# Binder designs against a Clostridium DUF3783 domain

One arginine on a helix of this target does double duty, offering a long flank to lean against and a charged tip to pair with. The target is the DUF3783 domain-containing protein from Clostridium, and the starting design is a 65-residue minibinder with two helices and a C-terminal tail. All structures and binding outcomes here come from computation, not measurement.

Target sequence: MLENKKCILAYGLDVVELMKLQQAKVKIIRVTEDMGKVLVKDILAGSTDKIASDKLPKNEKFVIFNNLSNMQMELAMALTTRILKKKPVLATVTETSLDWEFEYLIEHLLEEREWHKTNKGSAMRHEQE

Starting binder: NEEEEIDDADFEELDALIRRVMKLQERLEENKGDPEKRKEIEAEIEELLKKMREWMIEHGRIPFQ

In silico complex, binder last:
Amino acid sequence: MLENKKCILAYGLDVVELMKLQQAKVKIIRVTEDMGKVLVKDILAGSTDKIASDKLPKNEKFVIFNNLSNMQMELAMALTTRILKKKPVLATVTETSLDWEFEYLIEHLLEEREWHKTNKGSAMRHEQE
Amino acid sequence: NEEEEIDDADFEELDALIRRVMKLQERLEENKGDPEKRKEIEAEIEELLKKMREWMIEHGRIPFQ
């Protein structure tokens, strides 16, 4: 079960981008490079523990939605798209990912992105039914 | 990777949609005691959200349909 807190986890966004994203009127939790070993559920619960990791990417932006309504998520995606000219990784927190370390979630999302890029040309008719 | 090179001019439609949704959200706050008006506003917001999703799909900003 996802936590009932409506928020956005933001990694890799600068101060100006974070300020502009406040227009979504949803709580934004900034995740920093030194939080890679913190569990997603603990970040959502407000943990400020810094558990060092060098495994988080330095040049990628992630915007991860938690428990947003469809209306909130669509607006937040559109605002993110408008604010960040370079395409960020967009995702949602799932029941499974709550127990993951943040760095593991990030690695998973990057692998998923690469898989979709590789399989884009192989998505054939039978997958569209 | 060309999907990441969206010109500022291409964002004009998205900007207009975002501004309209935000104004309608303000009107919802102003009409708390009018269920019929709120229903009308929510229906318009829903239509605009669909247009925003379509824009993002057309410009490669989200990969699913």
């Amino acid at each position: 079960m996802l936590e009932n807190k409506k928020c956005i986890l933001a990694y890799g966004l600068d101060v100006v981008e974070l300020m502009k994203l406040q227009q979504a009127k949803v709580k934004i939790i900034r995740v920093t490079e030194d939080m890679g070993k913190v569990l997603v559920k603990d970040i959502l619960a407000g943990s400020t523990d810094k558990i060092a990791s060098d495994k988080l990417p330095k040049n990628e932006k992630f915007v991860i939605f938690n428990n947003l309504s469809n209306m909130q998520m669509e607006l937040a995606m559109a605002l993110t798209t408008r604010i960040l000219k370079k395409k960020p990784v967009l995702a949602t927190v799932t029941e499974t990912s709550l127990d993951w370390e943040f760095e593991y979630l990030i690695e998973h999302l990057l692998e998923e992105r690469e898989w979709h890029k590789t399989n884009k040309g192989s998505a054939m008719r039978h997958e569209q039914e | 990777n060309e999907e990441e090179e969206i010109d500022d001019a291409d964002f004009e439609e998205l900007d207009a949609l975002i501004r309209r949704v935000m104004k309608l959200q303000e009107r919802l706050e102003e009409n708390k005691g009018d269920p019929e008006k709120r229903k009308e506003i929510e229906a318009e917001i829903e239509e605009l959200l669909k247009k925003m999703r379509e824009w993002m799909i057309e410009h490669g900003r989200i990969p699913f349909q």

That arginine, R82, forms a salt bridge with the binder's D15, while the binder's R53 pairs with target E74. Between and around these pairs, the binder's helices cover target M71, L75, M77, A78, L79 and T81.

Each design is compared with its parent, the best design up to that point. Substitutions are always in the binder, and residues numbered above 65 always belong to the target.

## Design 1: I45T/M52I/F64Y

I45T/M52I/F64Y is predicted to favor binding. In the tail, F64 has no steady contact, but Y64 lies against the target's V89, L109, E112, R113 and H116, and its backbone hydrogen-bonds with the backbones of L90 and T92. An aromatic ring with a polar tip plausibly suits this partly greasy, partly charged patch.

In the second helix, T45 and I52 only graze the target, giving up firmer contacts with M71 and L75. The pose shifts, bringing the binder's L14 and I18 onto R82 and W55 onto T81. The tail is the likeliest source of the gain, though no substitution is isolated. This becomes the parent.

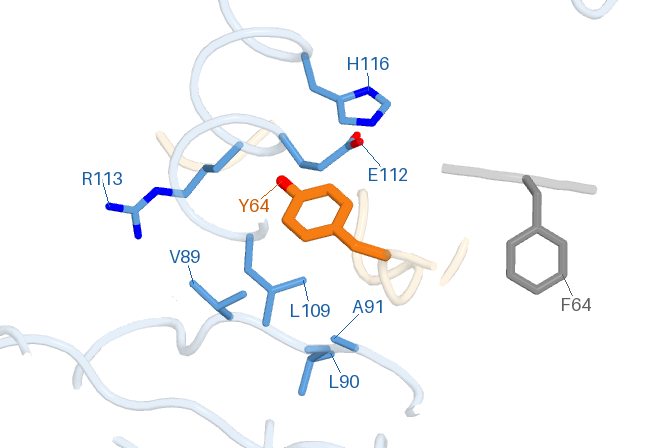
F64Y near target V89, L109, R113 and H116, with the old binder overlaid on the new pose, the old side chain gray, the new one orange and target residues blue. These views use one predicted model apiece and draw its polar contacts as dashes; the description keeps to bonds found in a majority of the models.

## Design 2: F11A

The modelled grip of the F11A variant tightens. In the first helix, F11 rests on R82, which alanine hardly reaches, yet the binder's L14 gains A78 and M22 gains L75. Removing the ring may let the helix seat better. F11A is carried forward.

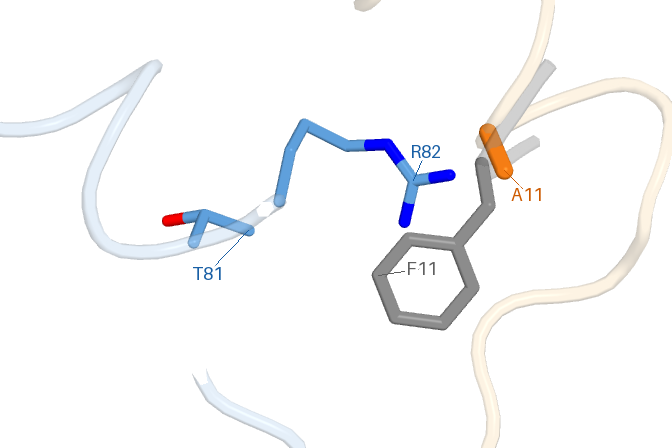
F11A beside target T81 and R82.

## Design 3: M22L/L49F/Q65R

The model says M22L/L49F/Q65R weakens the interface. F49, in the second helix, extends the leucine's contact with M71 to E74 and L75. However, L22 loosens the methionine's hold on L75, and the binder's Q25 and P63 lose M71 and M73, respectively. The terminal R65 stays peripheral, like the glutamine before it. The losses may outweigh the ring's added reach, and the parent stands.

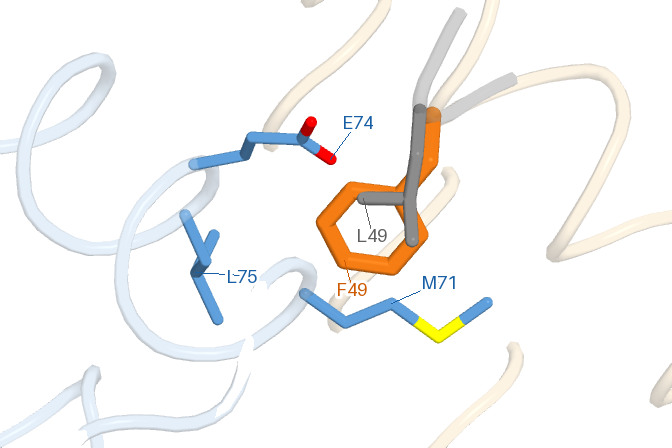
L49F beside target M71, E74 and L75.

## Design 4: L14M/M56V/Y64V

With L14M/M56V/Y64V, the predicted complex seems far more loosely bound. No reliable pose emerges, so only the parent's contacts offer clues: L14 meets A78, T81 and R82, M56 meets M77 and A78, and Y64 anchors the tail. Short valines may underfill the latter two sites.

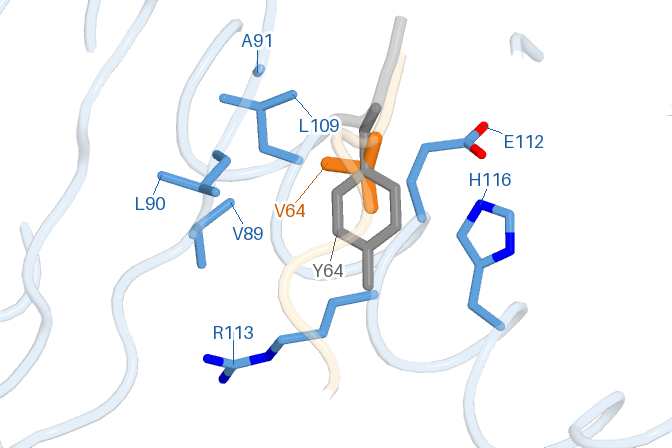
Y64V with target V89, L109, R113 and H116.

## Design 5: M56L

M56L, in the second helix, strongly disfavors predicted binding. Leucine keeps M77 but loses A78, and the pose shifts. In the tail, R61 loses its hydrogen bond to T81 and P63 leaves M73. With these neighbors, replacing flexible methionine with a branched side chain seems to unsettle contacts well beyond the site. The parent keeps M56.

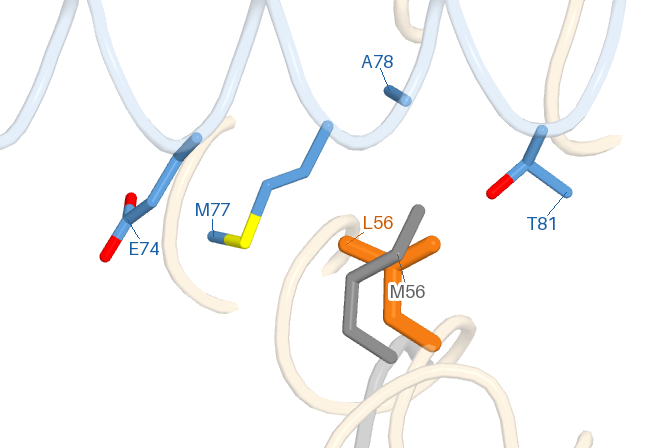
M56L among target E74, M77, A78 and T81.

## Design 6: E4Q/L14D/G60Y

The computed grip of E4Q/L14D/G60Y loosens sharply, leaving no dependable pose. E4 has no steady contact to lose. L14D, however, puts a charge where leucine covers A78, T81 and R82, and G60Y adds bulk where the binder's backbone hydrogen-bonds to K87. Either could be responsible.

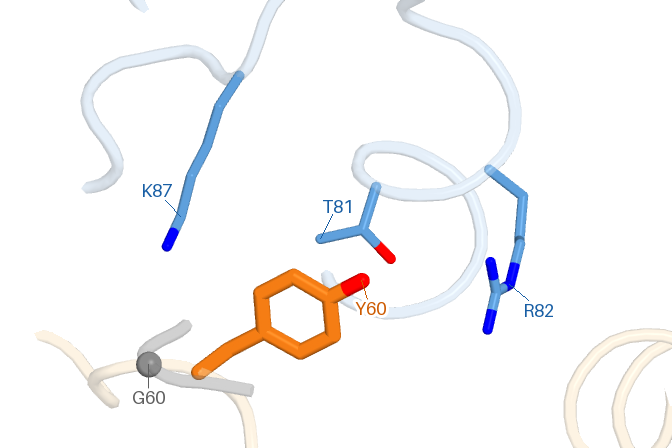
G60Y near target T81, R82 and K87.

## Design 7: E4K/L14V/Y64W

E4K/L14V/Y64W greatly weakens the modelled interface, and the binder's placement becomes uncertain. Valine may be too short to replace L14 against the target helix, and tryptophan may not fit the tyrosine's site. K4 also adds positive charge in a segment that started out near K87. These effects cannot be separated.

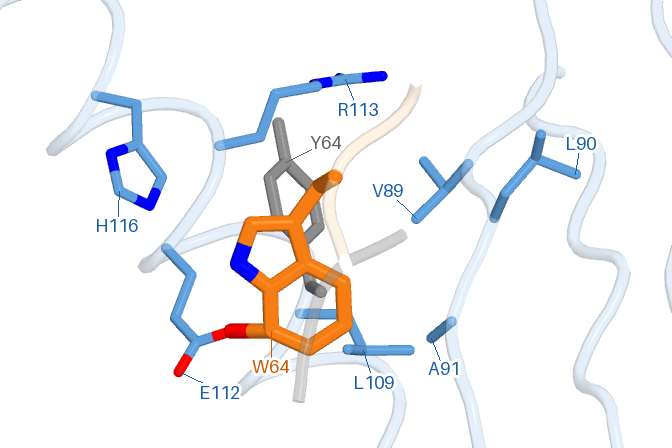
Y64W with target V89, L109, R113 and H116.

## Design 8: R61K/P63F/Y64F

With R61K/P63F/Y64F in the tail, the complex is expected to be much more loosely bound. K61 touches T81 without the arginine's hydrogen bond. F63 lies against K87, abandoning the proline's site among M73, M77, L90 and A91. F64 meets L90, A91 and T92, but loses the tyrosine's patch and backbone bonds. G60's bond to K87 also goes. The whole tail appears out of register, so the missing hydroxyl cannot be singled out.

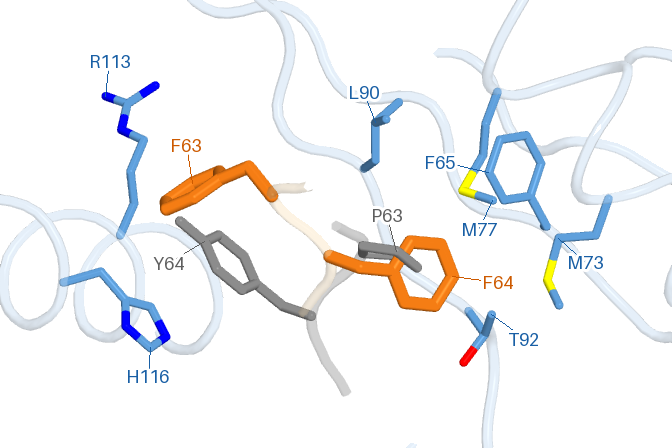
Y64F and P63F with target F65, M73, M77, L90, T92, R113 and H116.

## Design 9: E2F/D8E/E36K

E2F/D8E/E36K is predicted to disfavor binding. Near the N-terminus, position 2 trades a glancing contact with K87 for one with H116, while positions 8 and 36 make no steady contact before or after. Elsewhere, P63 gains T92, but M22 loses L75 and Q25 loses M71. The substituted residues' own contacts do not explain the decline.

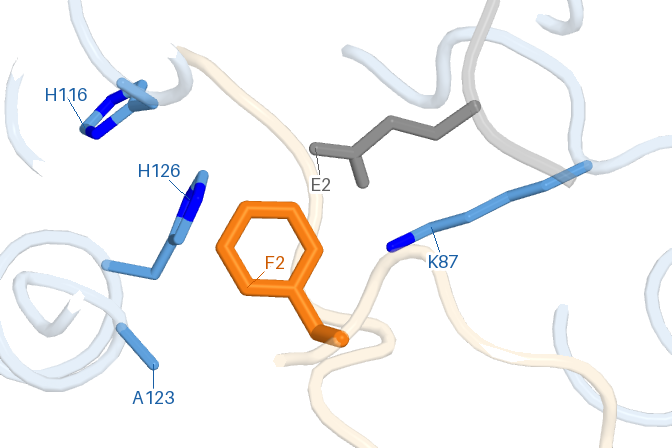
E2F near target K87, H116, A123 and H126, with the old binder overlaid on the new pose.

## Design 10: M22F/L49F/M56L

The predicted grip of M22F/L49F/M56L tightens. F49 again spans M71, E74 and L75, while F22 leaves L75 for the target's Q23. L56 meets E74 and M77, and this time the tail gains contacts, R61 with L90 and P63 with T92.

L49F appears in the weaker design 3, and M56L alone is very costly, so this looks like a joint effect. The rings may seat the helices in a way that accommodates leucine. All three substitutions enter the parent.

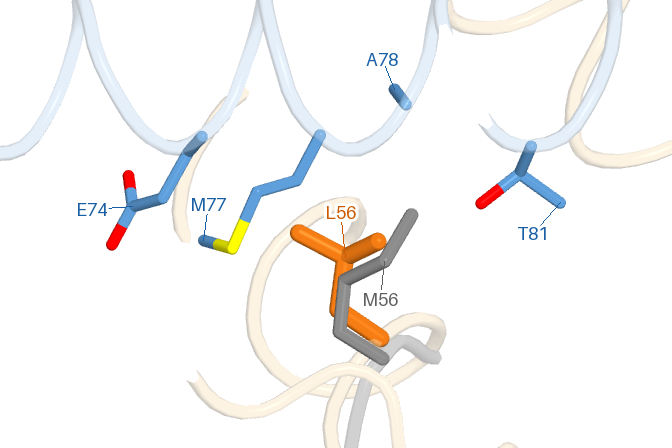
M56L among target E74, M77, A78 and T81.

## Design 11: I62V

The model says I62V leaves the interface intact. Both side chains merely brush L90, so this tail position seems to have little use for the extra carbon. The parent keeps I62.

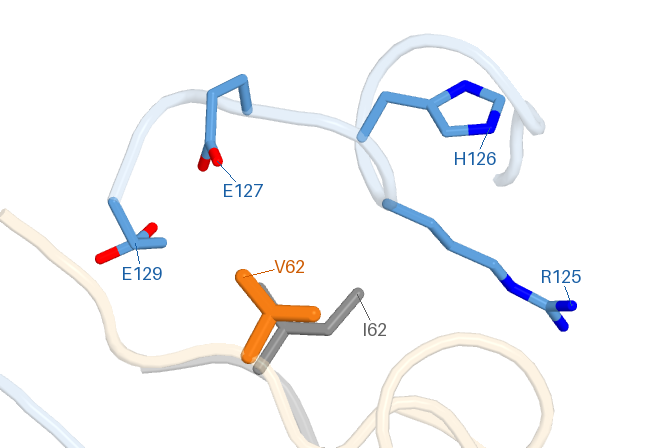
I62V with target R125, H126, E127 and E129.

## Design 12: I18L/F49A/L56Y

With I18L/F49A/L56Y, the modelled complex seems far looser and has no trustworthy pose. I18L reshapes the contact with A78 and L79, F49A removes the ring over M71, E74 and L75, and L56Y may crowd E74 and M77. Each disturbs the helical core of the interface, so the cost cannot be apportioned.

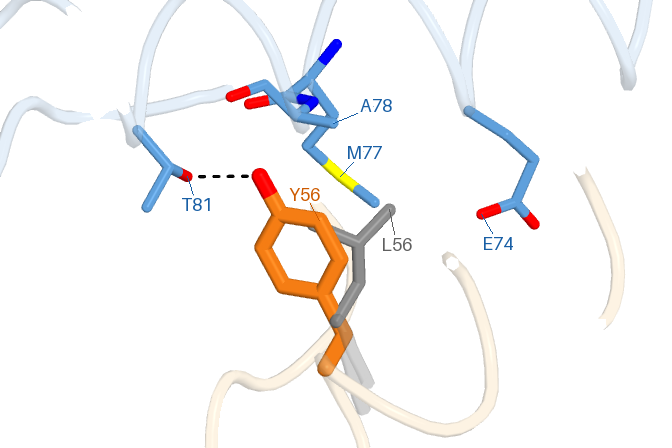
L56Y with target E74, M77, A78 and T81.

## Design 13: E3Y/D15W/Q65N

E3Y/D15W/Q65N strongly disfavors computed binding, and no convincing pose is found. The parent's E3 and Q65 only skim the target, whereas D15 forms the salt bridge with R82. Replacing that acid with a bulky, neutral ring is the most plausible cause, although it is not tested alone.

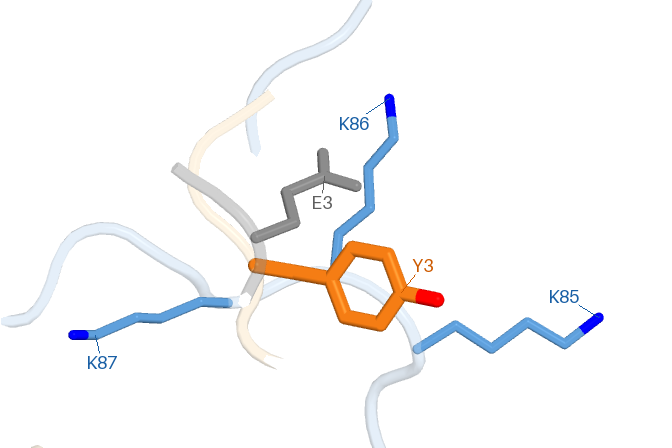
E3Y near target K85, K86 and K87.

## Design 14: D7S/K23R/I62V

The expected grip of D7S/K23R/I62V neither tightens nor loosens. Binder positions 7 and 23 stay clear of steady contact, and V62 again grazes L90. R61 no longer presses against T81, but it also moves away from the like charge of K87, which may compensate. The parent is retained.

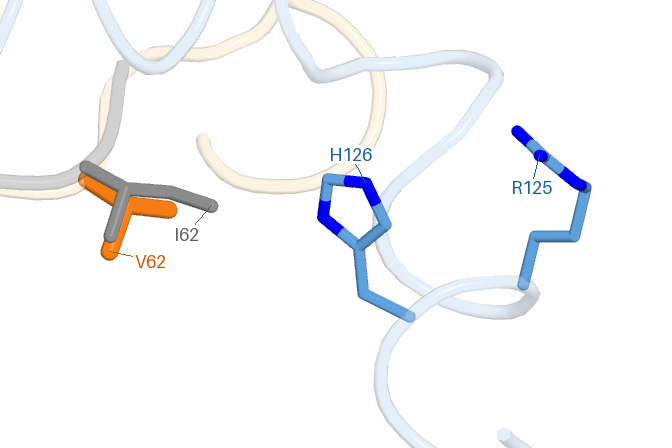
I62V with target R125 and H126.

## Design 15: Q65M

Q65M leaves the predicted interface about as strong as before. Like glutamine, methionine lightly touches T92, T94 and H108, so the binder's last residue seems too loosely engaged for this change in polarity to matter. Q65 stays.

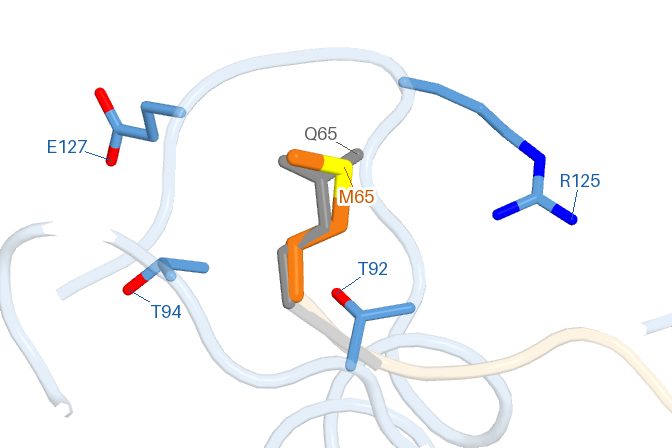
Q65M near target T92, T94, R125 and E127.

## Design 16: Y64T

With Y64T, the computed complex seems more loosely bound. Threonine preserves the backbone hydrogen bonds to L90 and T92 but loses the ring's contacts with V89, L109, E112, R113 and H116. This single substitution suggests that the side chain adds something beyond the backbone pairing. Y64 stays.

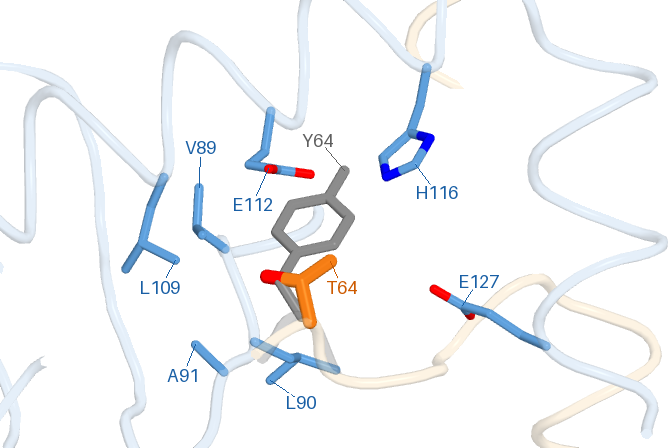
Y64T with target V89, L90, A91, L109, E112 and H116.

## Design 17: F49V

F49V is predicted to disfavor binding heavily. Valine still touches M71 and E74 but falls short of L75. L56 loses E74 and R61 loses L90, and new contacts from I52 to E74 and I62 to M77 do not compensate. In this parent, the ring appears both to cover the target helix and to position the rest of the binder.

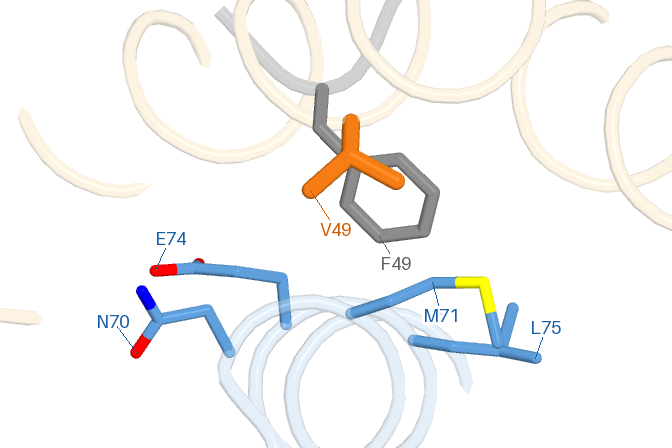
F49V beside target N70, M71, E74 and L75.

## Design 18: A16S/R53H/H59N

The modelled grip of A16S/R53H/H59N is essentially unchanged. In the second helix, H53 stays against E74 and replaces the salt bridge with a hydrogen bond, which seems to suffice. Position 16 remains out of contact, and N59 gives up only a faint touch on K87. The parent stands.

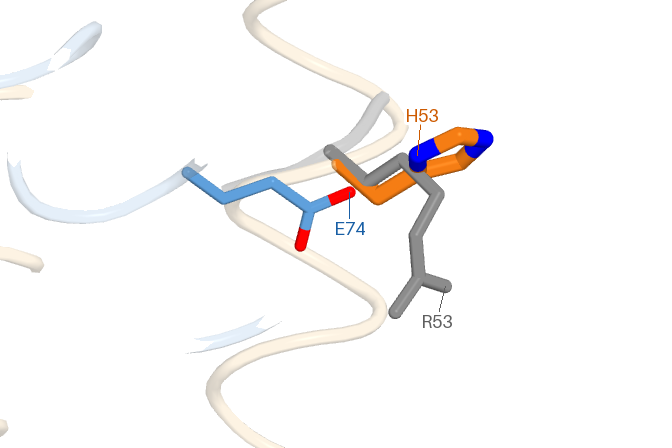
R53H beside target E74.

## Design 19: I18F/I52A/Y64D

The model says I18F/I52A/Y64D weakens the interface severely, with no credible pose. F18 may crowd A78 and L79, while A52 removes a side chain that only skirts E74 and A78. D64 puts an acid in place of the ring, near nonpolar V89 and L109 and acidic E112. That fits the cost of Y64T, though the other substitutions may contribute.

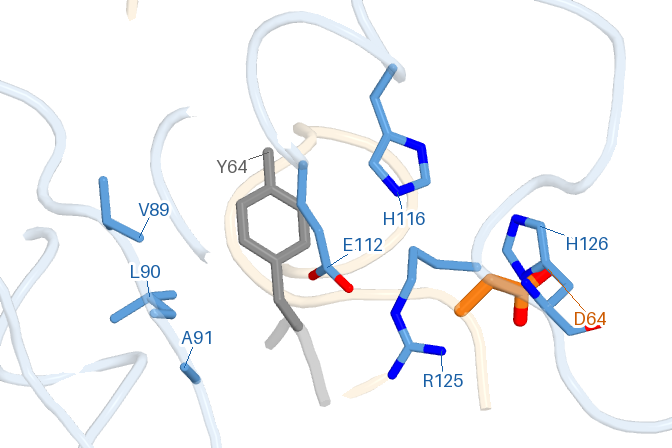
Y64D near target V89, L90, A91, E112 and H116, with the variant overlaid on the earlier design's pose.

## What the target wants from a binder

The best design overall is design 10, which carries F11A/M22F/I45T/L49F/M52I/M56L/F64Y. Its interface is modelled with confidence, and its predicted binding is far better than the starting design's.

Final binder: NEEEEIDDADAEELDALIRRVFKLQERLEENKGDPEKRKEIEAETEELFKKIREWLIEHGRIPYQ

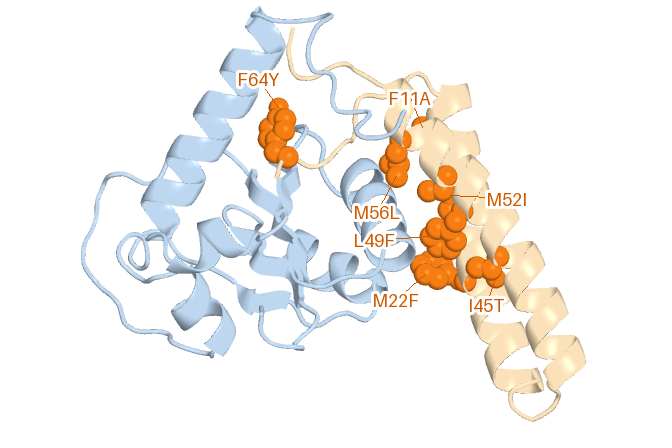
The final complex, with the target pale blue, the binder pale orange and side chains that differ from the start as orange spheres.

The predictions favor nonpolar coverage of the target helix from M71 to R82. That means a large ring at binder position 49, mid-sized aliphatic side chains at 14 and 18, and a small residue at 11. Leucine at 56 is favored only together with F22 and F49. At the edges, they favor an acid at 15 for R82 and a hydrogen-bond donor at 53 for E74. Support for positions 14, 15 and 18 comes only from contacts and combined substitutions.

They also favor an anchored tail, with G60 bonded to K87, R61 to T81, P63 nestled among M77, L90, A91 and the target's F65, and Y64 supplying both backbone pairing and an aromatic side chain. Binder positions 7, 16, 23, 59, 62 and 65 tolerate the modest changes that give neutral outcomes here. Avoid shrinking 49 or 64, restoring the ring at 11, or remodelling several core or tail contacts at once without checking them in combination.